# Mutational analysis of a minibinder against a bacterial histidine phosphatase family protein

A protein surface that mixes hydrophobic side chains, charged groups and exposed backbone poses a problem of compensation. A binder gains by burying nonpolar surface, but it must replace the hydrogen bonds of the polar groups that it removes from water. Here the target was a bacterial histidine phosphatase family protein, and the binder was a 65-residue miniprotein. All structures and binding changes were computed by a predictive model, and none was measured.

Target sequence: MLIIVRHGRTVANAKGLLQGRIDNPLDVQGLRQAQHIARALGHVDVVISSPLQRALQTAEPLGLPCRVDQRWVELDYGEWDEKPVSEITKEQWASWRSDSSFTPPGGESLQQLDTRIAEACEELLPEAEKSNIAVFTHVSPIKSAVSWTLGAEQQISWSLNVGQAQITRIAIREGRPVLVSFNETWHLEDE

Starting binder: SIDLSDFDFDIKELKDKKGNPIYLLSVSEKKTGKSASSVVYETDDNFDIDGRYIKQIKPYKEYKS

Predicted complex (target, then binder):
């Protein structure tokens, strides 16, 4: 099974900032979320993570050796990195939604992201059929992996909500990916 | 054992690359906001109303018919 996890909360998430390649650590709540994730994953054979601290820290409570794969890093927002989400204009959002080749200045397009995530997922298919692989990553890679699983249009990424510290589970059946569950948040405590 | 009034249900229509519909069912517990989602087909063989995972989803190549 391929089990894909969004990292826990950071201070940038709490402040409503775009968070791409900037290497922010988890905040206190993010560290609590990581503990809940570890209990919810069940048996895990292999741990893979994005190189960014927030993903690595989210994987730490599993206590397993972690393999870093650069292809699971968040979308490169380029010059938009660390901007308040509110500073991105409606026109900029509309351009981004309508054109998957659009690139934030100095950044990466959703087409480029989809290419690297599809390669990573295809490479894992044989192993994921025989073992439980947990991947610790970010919003855009998760949306891309779900789109890949479903054979869906790229635009569905704009219709998907990926919660903080969510779990997504993809079974491999006869060499083919099957979405078992998406955006699980039942493991999180919220008072 | 399950009280459906404790849950919110949402169905979202997505499309595959051929334009065929894909239906995503989301189930949320009202008190906590805890949720899960999965793909639902017209003939739902494996839907679990307890808010647990939908177990047996058709292979993705069935979307290509």
């Amino acid at each position: 099974m391929l089990i894909i996890v969004r990292h826990g909360r950071t201070v940038a998430n709490a402040k409503g900032l775009l968070q791409g390649r900037i290497d922010n650590p988890l905040d206190v709540q993010g560290l609590r979320q990581a503990q809940h994730i570890a209990r919810a994953l069940g048996h895990v054979d292999v741990v893979i993570s994005s190189p960014l601290q927030r993903a690595l820290q989210t994987a730490e409570p599993l206590g397993l050796p972690c393999r870093v794969d650069q292809r699971w890093v968040e979308l490169d927002y380029g010059e938009w990195d660390e901007k308040p989400v509110s500073e991105i204009t409606k026109e900029q959002w509309a351009s981004w939604r309508s054109d998957s080749s659009f690139t934030p200045p100095g950044g990466e397009s959703l087409q480029q992201l989809d290419t690297r995530i599809a390669e990573a997922c295809e490479e894992l298919l044989p192993e994921a059929e025989k073992s439980n692989i947990a991947v610790f990553t970010h919003v855009s890679p998760i949306k891309s992996a779900v789109s890949w699983t479903l054979g869906a249009e790229q635009q569905i990424s704009w219709s998907l909500n990926v919660g903080q510290a969510q779990i997504t589970r993809i079974a491999i059946r006869e060499g083919r990916p099957v979405l078992v569950s998406f955006n699980e948040t039942w493991h999180l405590e919220d008072e | 054992s399950i009280d459906l009034s404790d849950f919110d249900f949402d169905i979202k229509e997505l499309k595959d690359k051929k334009g065929n519909p894909i239906y995503l069912l989301s189930v949320s517990e009202k008190k906590t906001g805890k949720s899960a989602s999965s793909v639902v087909y017209e003939t739902d063989d494996n839907f679990d109303i307890d808010g647990r995972y939908i177990k047996q989803i058709k292979p993705y190549k069935e979307y290509k018919s």

Each variant was made from the best design so far, the incumbent, and compared with it. Mutations always refer to the binder.

## The binder's helix and first strand

Variant 1 carried Y60L in the helix. The starting binder could not be placed reliably on the target, so Y60 had no assignable partners. The mutation was predicted to leave binding about as it was. Placement remained uncertain, and the starting design was retained.

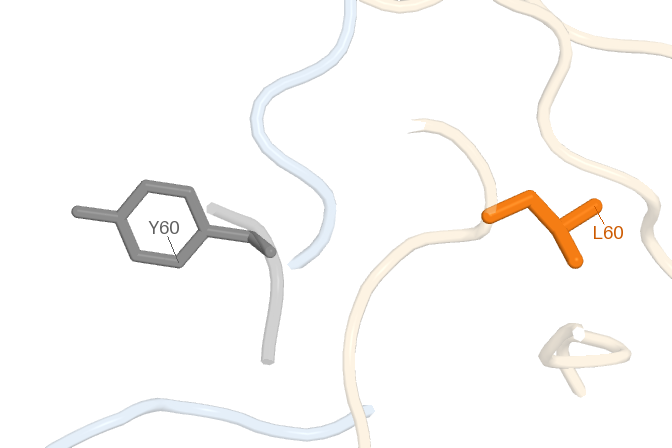
Y60L, with the old binder laid onto the new pose, the old side chain gray and the new one orange; target residues, blue in the close-ups, are too distant to appear here. Dashes in these pictures mark polar contacts in a single prediction; some don't hold up in repeat predictions, and the text doesn't count them.

Variant 2 combined D16Y/Y53R, in the first strand and the helix, again at positions without defined contacts. Per the model, the pair probably lowered affinity. No dependable arrangement emerged to explain why, and both mutations were dropped.

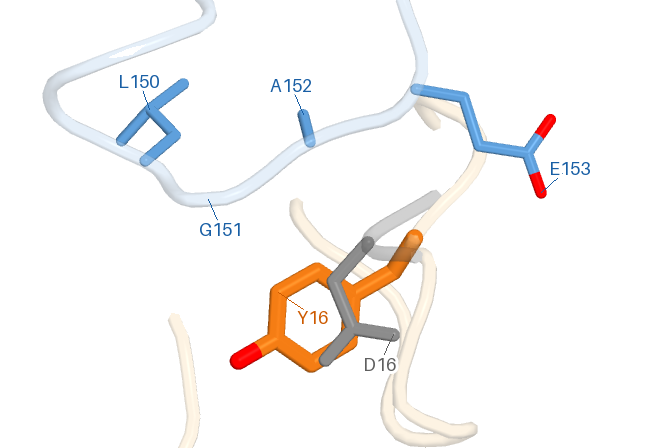
D16Y beside target L150, G151, A152 and E153.

## The third strand and the target's C-terminal region

Variant 3 introduced K34R/A36S into the third strand, where neither residue had an assignable partner. It was flagged as probably tighter than the incumbent and replaced it. The binder now took a defined position. Its R34 lay against target T185 and W186, hydrogen-bonded to the L188 backbone and formed a salt bridge with D190. Binder S36 contacted target E184 and W186, with a hydrogen bond to the latter. Arginine offers more hydrogen-bond donors than lysine, and serine adds a hydroxyl with little bulk, so either could have helped.

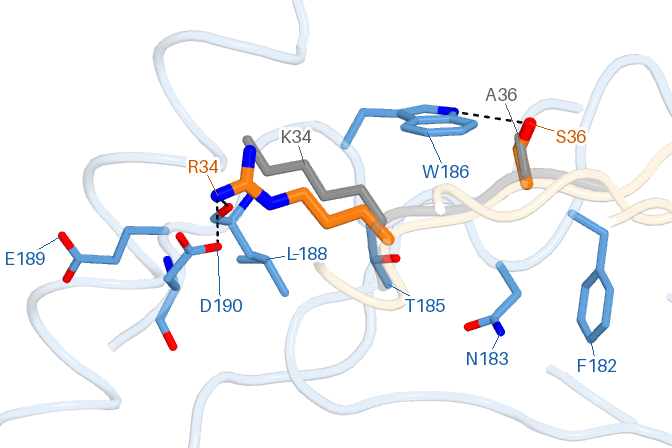
K34R/A36S with target residues including T185, W186, L188 and D190.

Variant 4 made Y41W farther along the strand, where tyrosine rested on target V178 and hydrogen-bonded to the L179 backbone. Computed binding was essentially unchanged. The pose shifted, the tryptophan only grazed V178, and the backbone of binder G51 lost a hydrogen bond to target R173. The larger ring apparently offered no net advantage, and Y41 stayed.

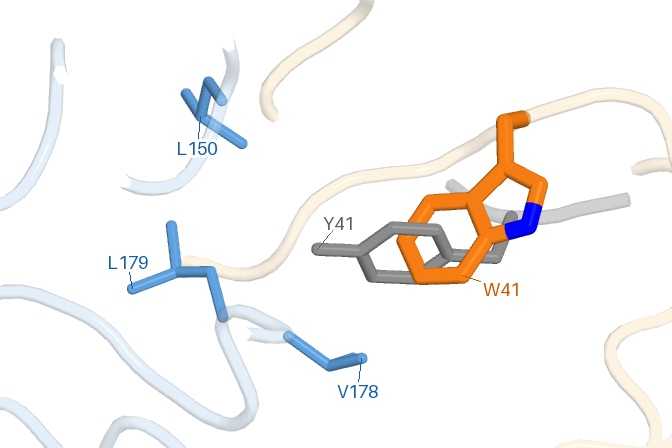
Y41W near target L150, V178 and L179.

Variant 5, R34Q/S36T, altered the two residues that flanked target W186, one of which also paired with D190. The model suggested a probable fall in affinity, and the incumbent stood. The binder no longer settled into a reliable position. Loss of the positive charge or crowding by threonine's methyl group could have been responsible.

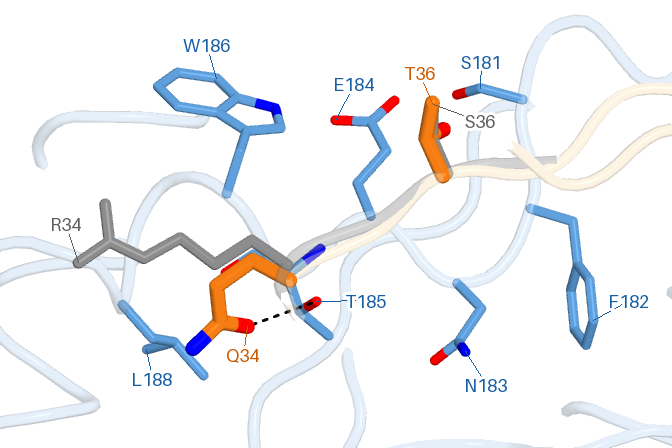
R34Q/S36T with target S181 through W186 and L188.

## The helix and sheet around target W186

Variant 6 placed P59S in the helix, where proline made only marginal contact with target R176. Flagged as a probably tighter binder, it became the incumbent. The serine had no consistent partner, but binder Y60 now met target W186 and binder Y63 met target A40. Meanwhile, W186 lost its contact with binder F7 and its hydrogen bond with binder S36, and binder K15 lost a backbone bond to target E153. Removing proline may have let the helix seat itself better.

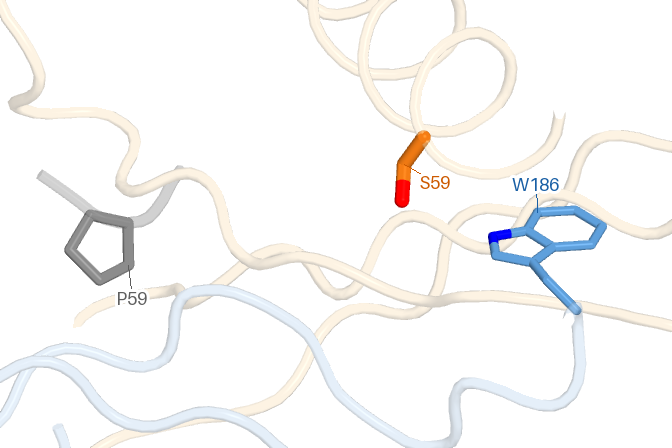
P59S near target W186, with the old binder laid onto the new pose.

Variant 7 carried Q56L, at a helix position that just brushed target W186. The mutation strengthened predicted binding and was kept. Leucine was equally peripheral, and binder R34 lost its salt bridge to target D190, so the contacts did not explain the gain.

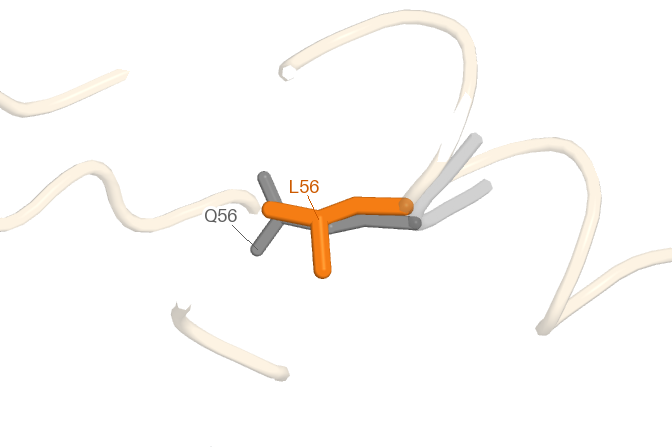
Q56L, with no target residue near enough to draw.

Variant 8 combined E29H/S35G. In the second strand, E29 grazed target W186, while in the third, the S35 backbone hydrogen-bonded to target T185. Per the model, affinity probably rose, and both mutations were carried forward. Contacts at the two positions were unchanged, but binder F7 regained target W186, and target E191 acquired a backbone bond with binder T32 and contact with binder R34. The benefit may therefore have come from an adjustment of the surrounding sheet and loop.

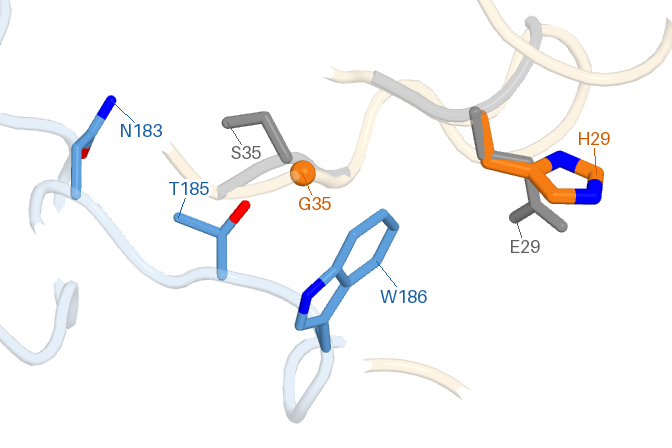
E29H/S35G with target N183, T185 and W186.

Variant 9 was K12S/G35I/Y60M. K12, in the first strand, had hydrogen-bonded to the target S159 backbone, G35 had paired with target T185, and Y60 had leaned on target W186. The variant was flagged as probably far looser and was discarded. No reliable pose remained. A branched side chain at position 35 might have disturbed backbone pairing, although the loss of the lysine or the aromatic ring could also have mattered.

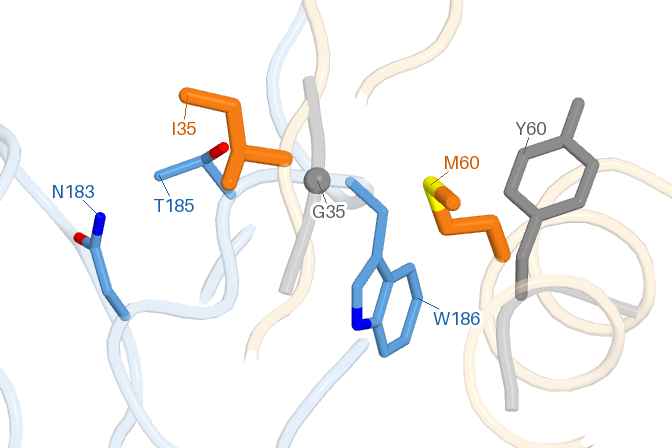
G35I/Y60M with target N183, T185 and W186.

Variant 10 carried V27I/R34K/G35R/S59D. V27, in the second strand, skimmed target W186, to which S59 by now hydrogen-bonded. R34 lay across target T185, W186 and L188 and formed a salt bridge with E191, while G35 paired with T185. The mutations weakened modelled binding and were rejected. Binder I27 pressed more fully on W186 and R35 preserved the backbone bonds, but D59 had no steady partner. Target E191 lost its links to binder positions 32 and 34, and these polar losses plausibly outweighed the added packing.

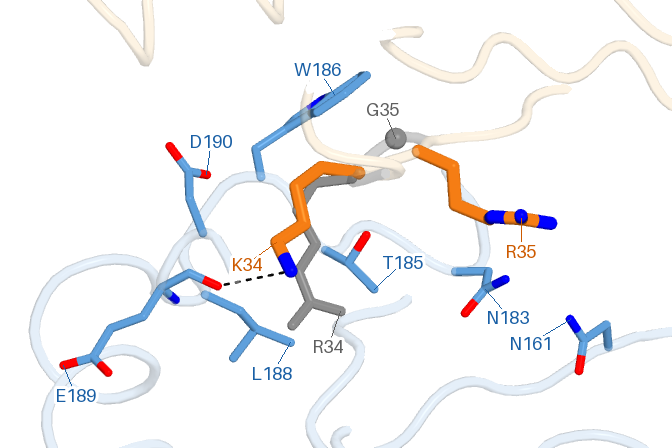
R34K/G35R with target residues including T185, W186, L188, E189 and D190.

Variant 11 introduced T32S/S38T/V40A/I54M. Loop residue T32 contacted target D190 and paired with the E191 backbone, S38 in the third strand lightly touched target V180, and V40 and I54 had no persistent contacts. The model indicated probably higher affinity, and all four were adopted. Binder S32 preserved the loop contacts, A40 and M54 remained unengaged, and T38 hydrogen-bonded to the target V180 backbone. That bond was a plausible source of the gain, although it was not tested separately.

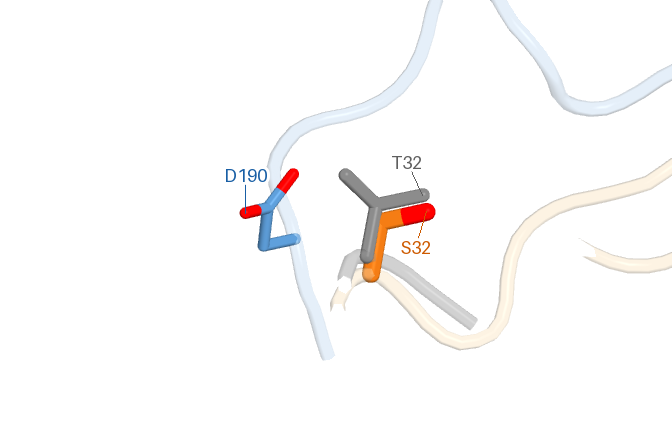
T32S beside target D190.

## Target L150–L160 and the flanks of the interface

Variant 12 combined I11A/Y41W/R52K. Neither I11 nor R52 steadily touched the target, and Y41 now made only glancing contact with target L150. The variant was flagged as probably tighter and became the incumbent. Binder A11 and K52 stayed unengaged, whereas W41 covered target L150, G151 and A152. Binder L14 and L24 both gained target S159, and L24 also reached L160, while binder K12 and K17 released S159 and G151, respectively. Y41W had been neutral earlier, so any benefit from the broad indole ring presumably depended on the intervening or accompanying mutations.

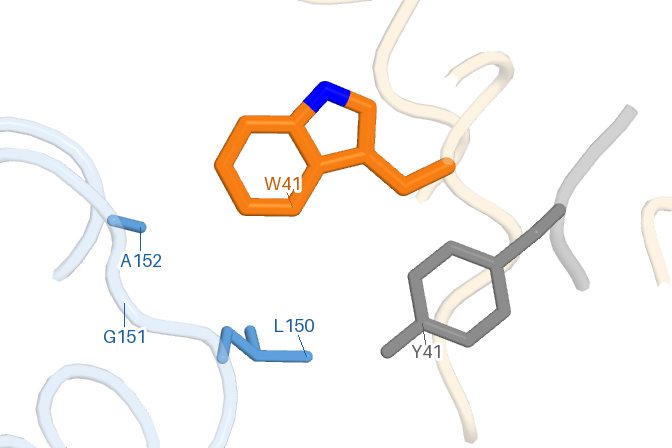
Y41W with target L150, G151 and A152.

Variant 13 was K12L/K17N/H29V/T38L. K12 and H29 grazed target S159 and W186, respectively, loop residue K17 lay against target E153, and T38 bonded to the target V180 backbone. Predicted binding weakened greatly, and the set was dropped. Binder L12 contacted S159, N17 hydrogen-bonded to the target backbone at G151 and E153, and V29 remained peripheral. However, L38 could not supply threonine's hydrogen bond, binder F7 left W186, and binder L14 and L24 left S159. The new contacts apparently did not repay these losses.

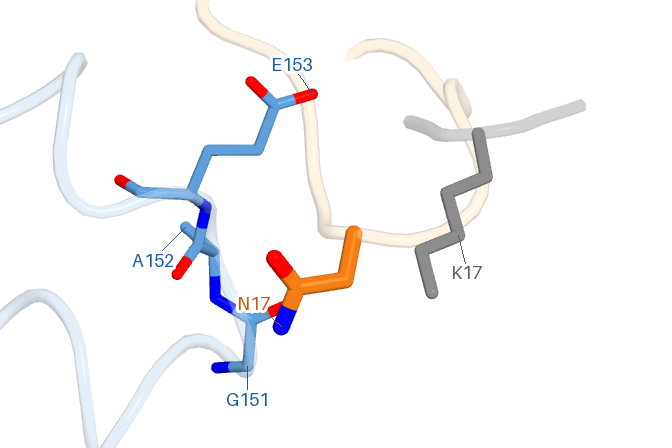
K17N with target G151, A152 and E153, with the old binder laid onto the new pose.

Variant 14 made L24H in the second strand, where leucine sat against target S159 and L160. Per the model, this probably reduced affinity, so leucine stayed. Histidine contacted target F182 instead, binder W41 lost target G151, and binder Y63 lost a hydrogen bond to the target H187 backbone. An aliphatic side chain seemed to fit beside L160 better than a flat, polar ring.

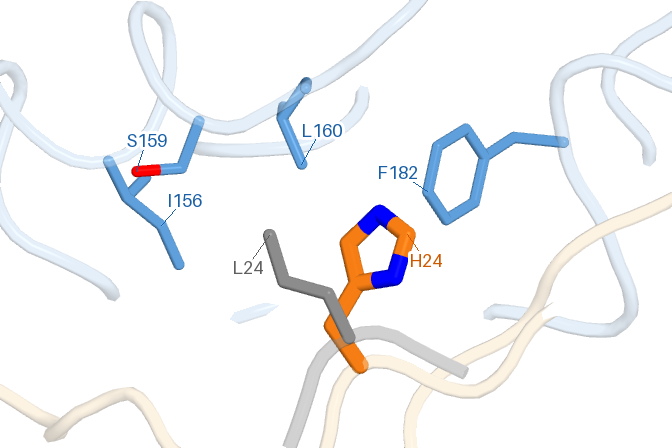
L24H among target I156, S159, L160 and F182.

Variant 15 carried Y63G in the helix. The tyrosine had contacted target A40, W186 and H187 and hydrogen-bonded to the H187 backbone. The variant was flagged as probably looser and was not kept. Glycine made no lasting contact, and binder S32 and R34 lost interactions with target D190 and E191. The tyrosine may thus have helped to position the target's tail as well as burying surface itself.

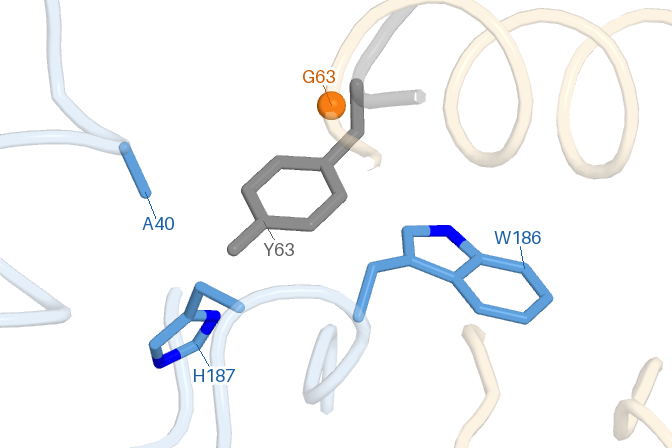
Y63G with target A40, W186 and H187.

Variant 16 combined K17N/L24Q, replacing the lysine beside target E153 and the leucine beside target S159 and L160. Computed binding became much weaker, and the incumbent remained. Binder N17 still touched E153, but Q24 moved to target F182, the pose shifted, and binder W41 lost target G151 and A152. The resemblance to L24H suggested that position 24 disfavored polar residues, though K17N could have contributed.

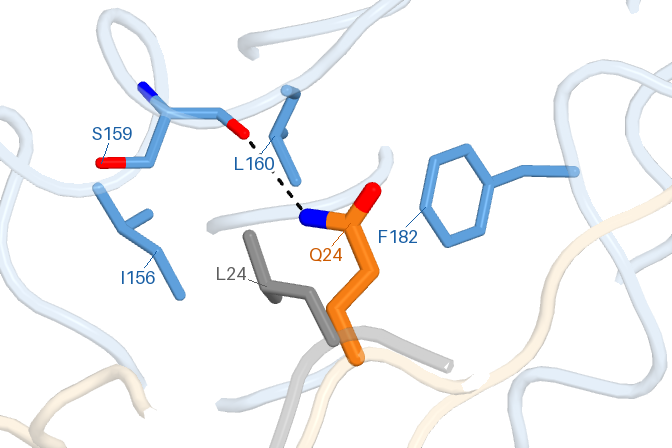
L24Q among target I156, S159, L160 and F182.

Variant 17 made L14I in the first strand, where leucine contacted target I156 and S159. According to the model, affinity probably declined, and L14 was retained. Isoleucine kept I156 but not S159, and binder W41 lost target G151. Because the two isomers are similarly hydrophobic, the position of the branch was the likely cause.

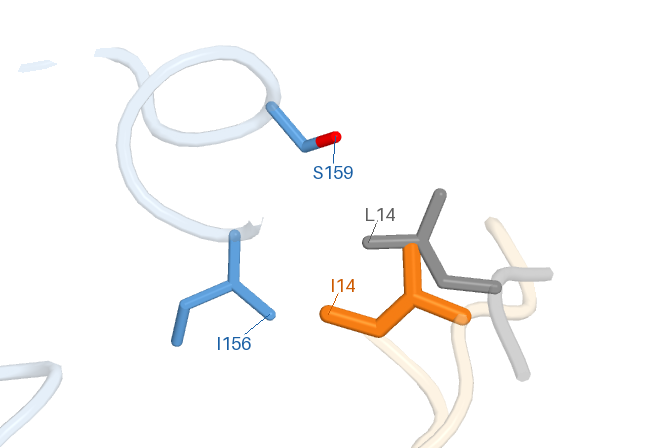
L14I beside target I156 and S159.

Variant 18 carried K17R/Y60D, at residues that touched target E153 and W186, respectively. It was flagged as probably much looser and was rejected. Binder R17 contacted target G151 and bonded to its backbone, while D60 had no stable partner. Binder V27 gained W186, but binder L24 exchanged target S159 and L160 for F182, and binder S32 lost target D190. Replacing an aromatic ring with a carboxylate near the target's acidic tail was plausibly costly, but its effect could not be separated from that of K17R.

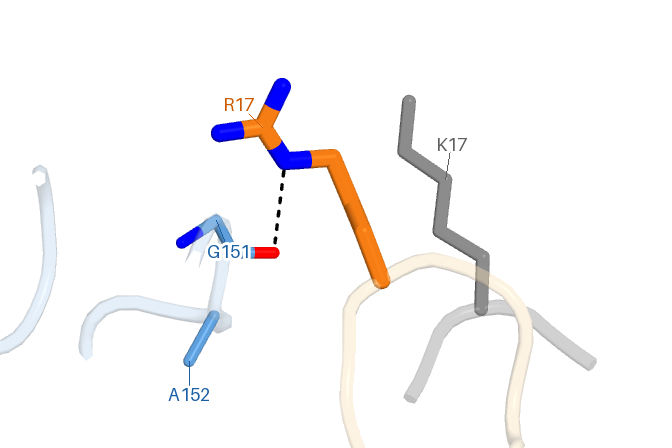
K17R with target G151 and A152, with the old binder laid onto the new pose.

## The interface as a whole

The best design was variant 12, which had a confidently modelled interface and far stronger predicted binding than the start. It carried I11A/E29H/T32S/K34R/S35G/A36S/S38T/V40A/Y41W/R52K/I54M/Q56L/P59S.

Final binder: SIDLSDFDFDAKELKDKKGNPIYLLSVSHKKSGRGSSTVAWETDDNFDIDGKYMKLIKSYKEYKS

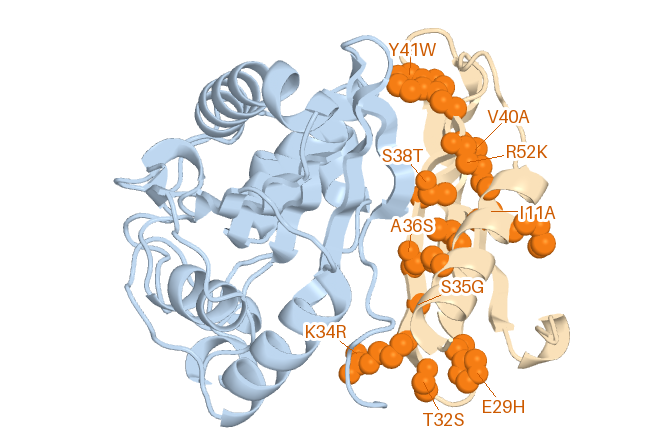
The final complex, with the target pale blue, the binder pale orange and side chains that differ from the start shown as orange spheres.

The predictions favored a binder strand laid along the target's C-terminal region, with binder G35 and S37 pairing with the backbone of target T185 and F182, and a hydroxyl-bearing residue at position 38 bonding to target V180. Target W186 was surrounded by the binder's aromatic F7, Y60 and Y63 and its small, polar S36 and S59. Binder R34 provided a long, cationic side chain that spanned W186 and the acidic tail, aided by the S32 backbone. On the other flank, the predictions favored hydrophobic binder residues: leucines at 14 and 24 against target I156, S159 and L160, and V39 and W41 around target L150.

The clearest changes to avoid, each predicted to weaken binding on its own, were a polar ring at binder position 24, a β-branched isoleucine at 14 and removal of the tyrosine side chain at 63. Replacing K17 or R34, adding bulk at 35, losing the hydroxyl at 38 and removing the ring at 60 once it had engaged the target were also disfavored, but only in combinations that left their individual costs uncertain.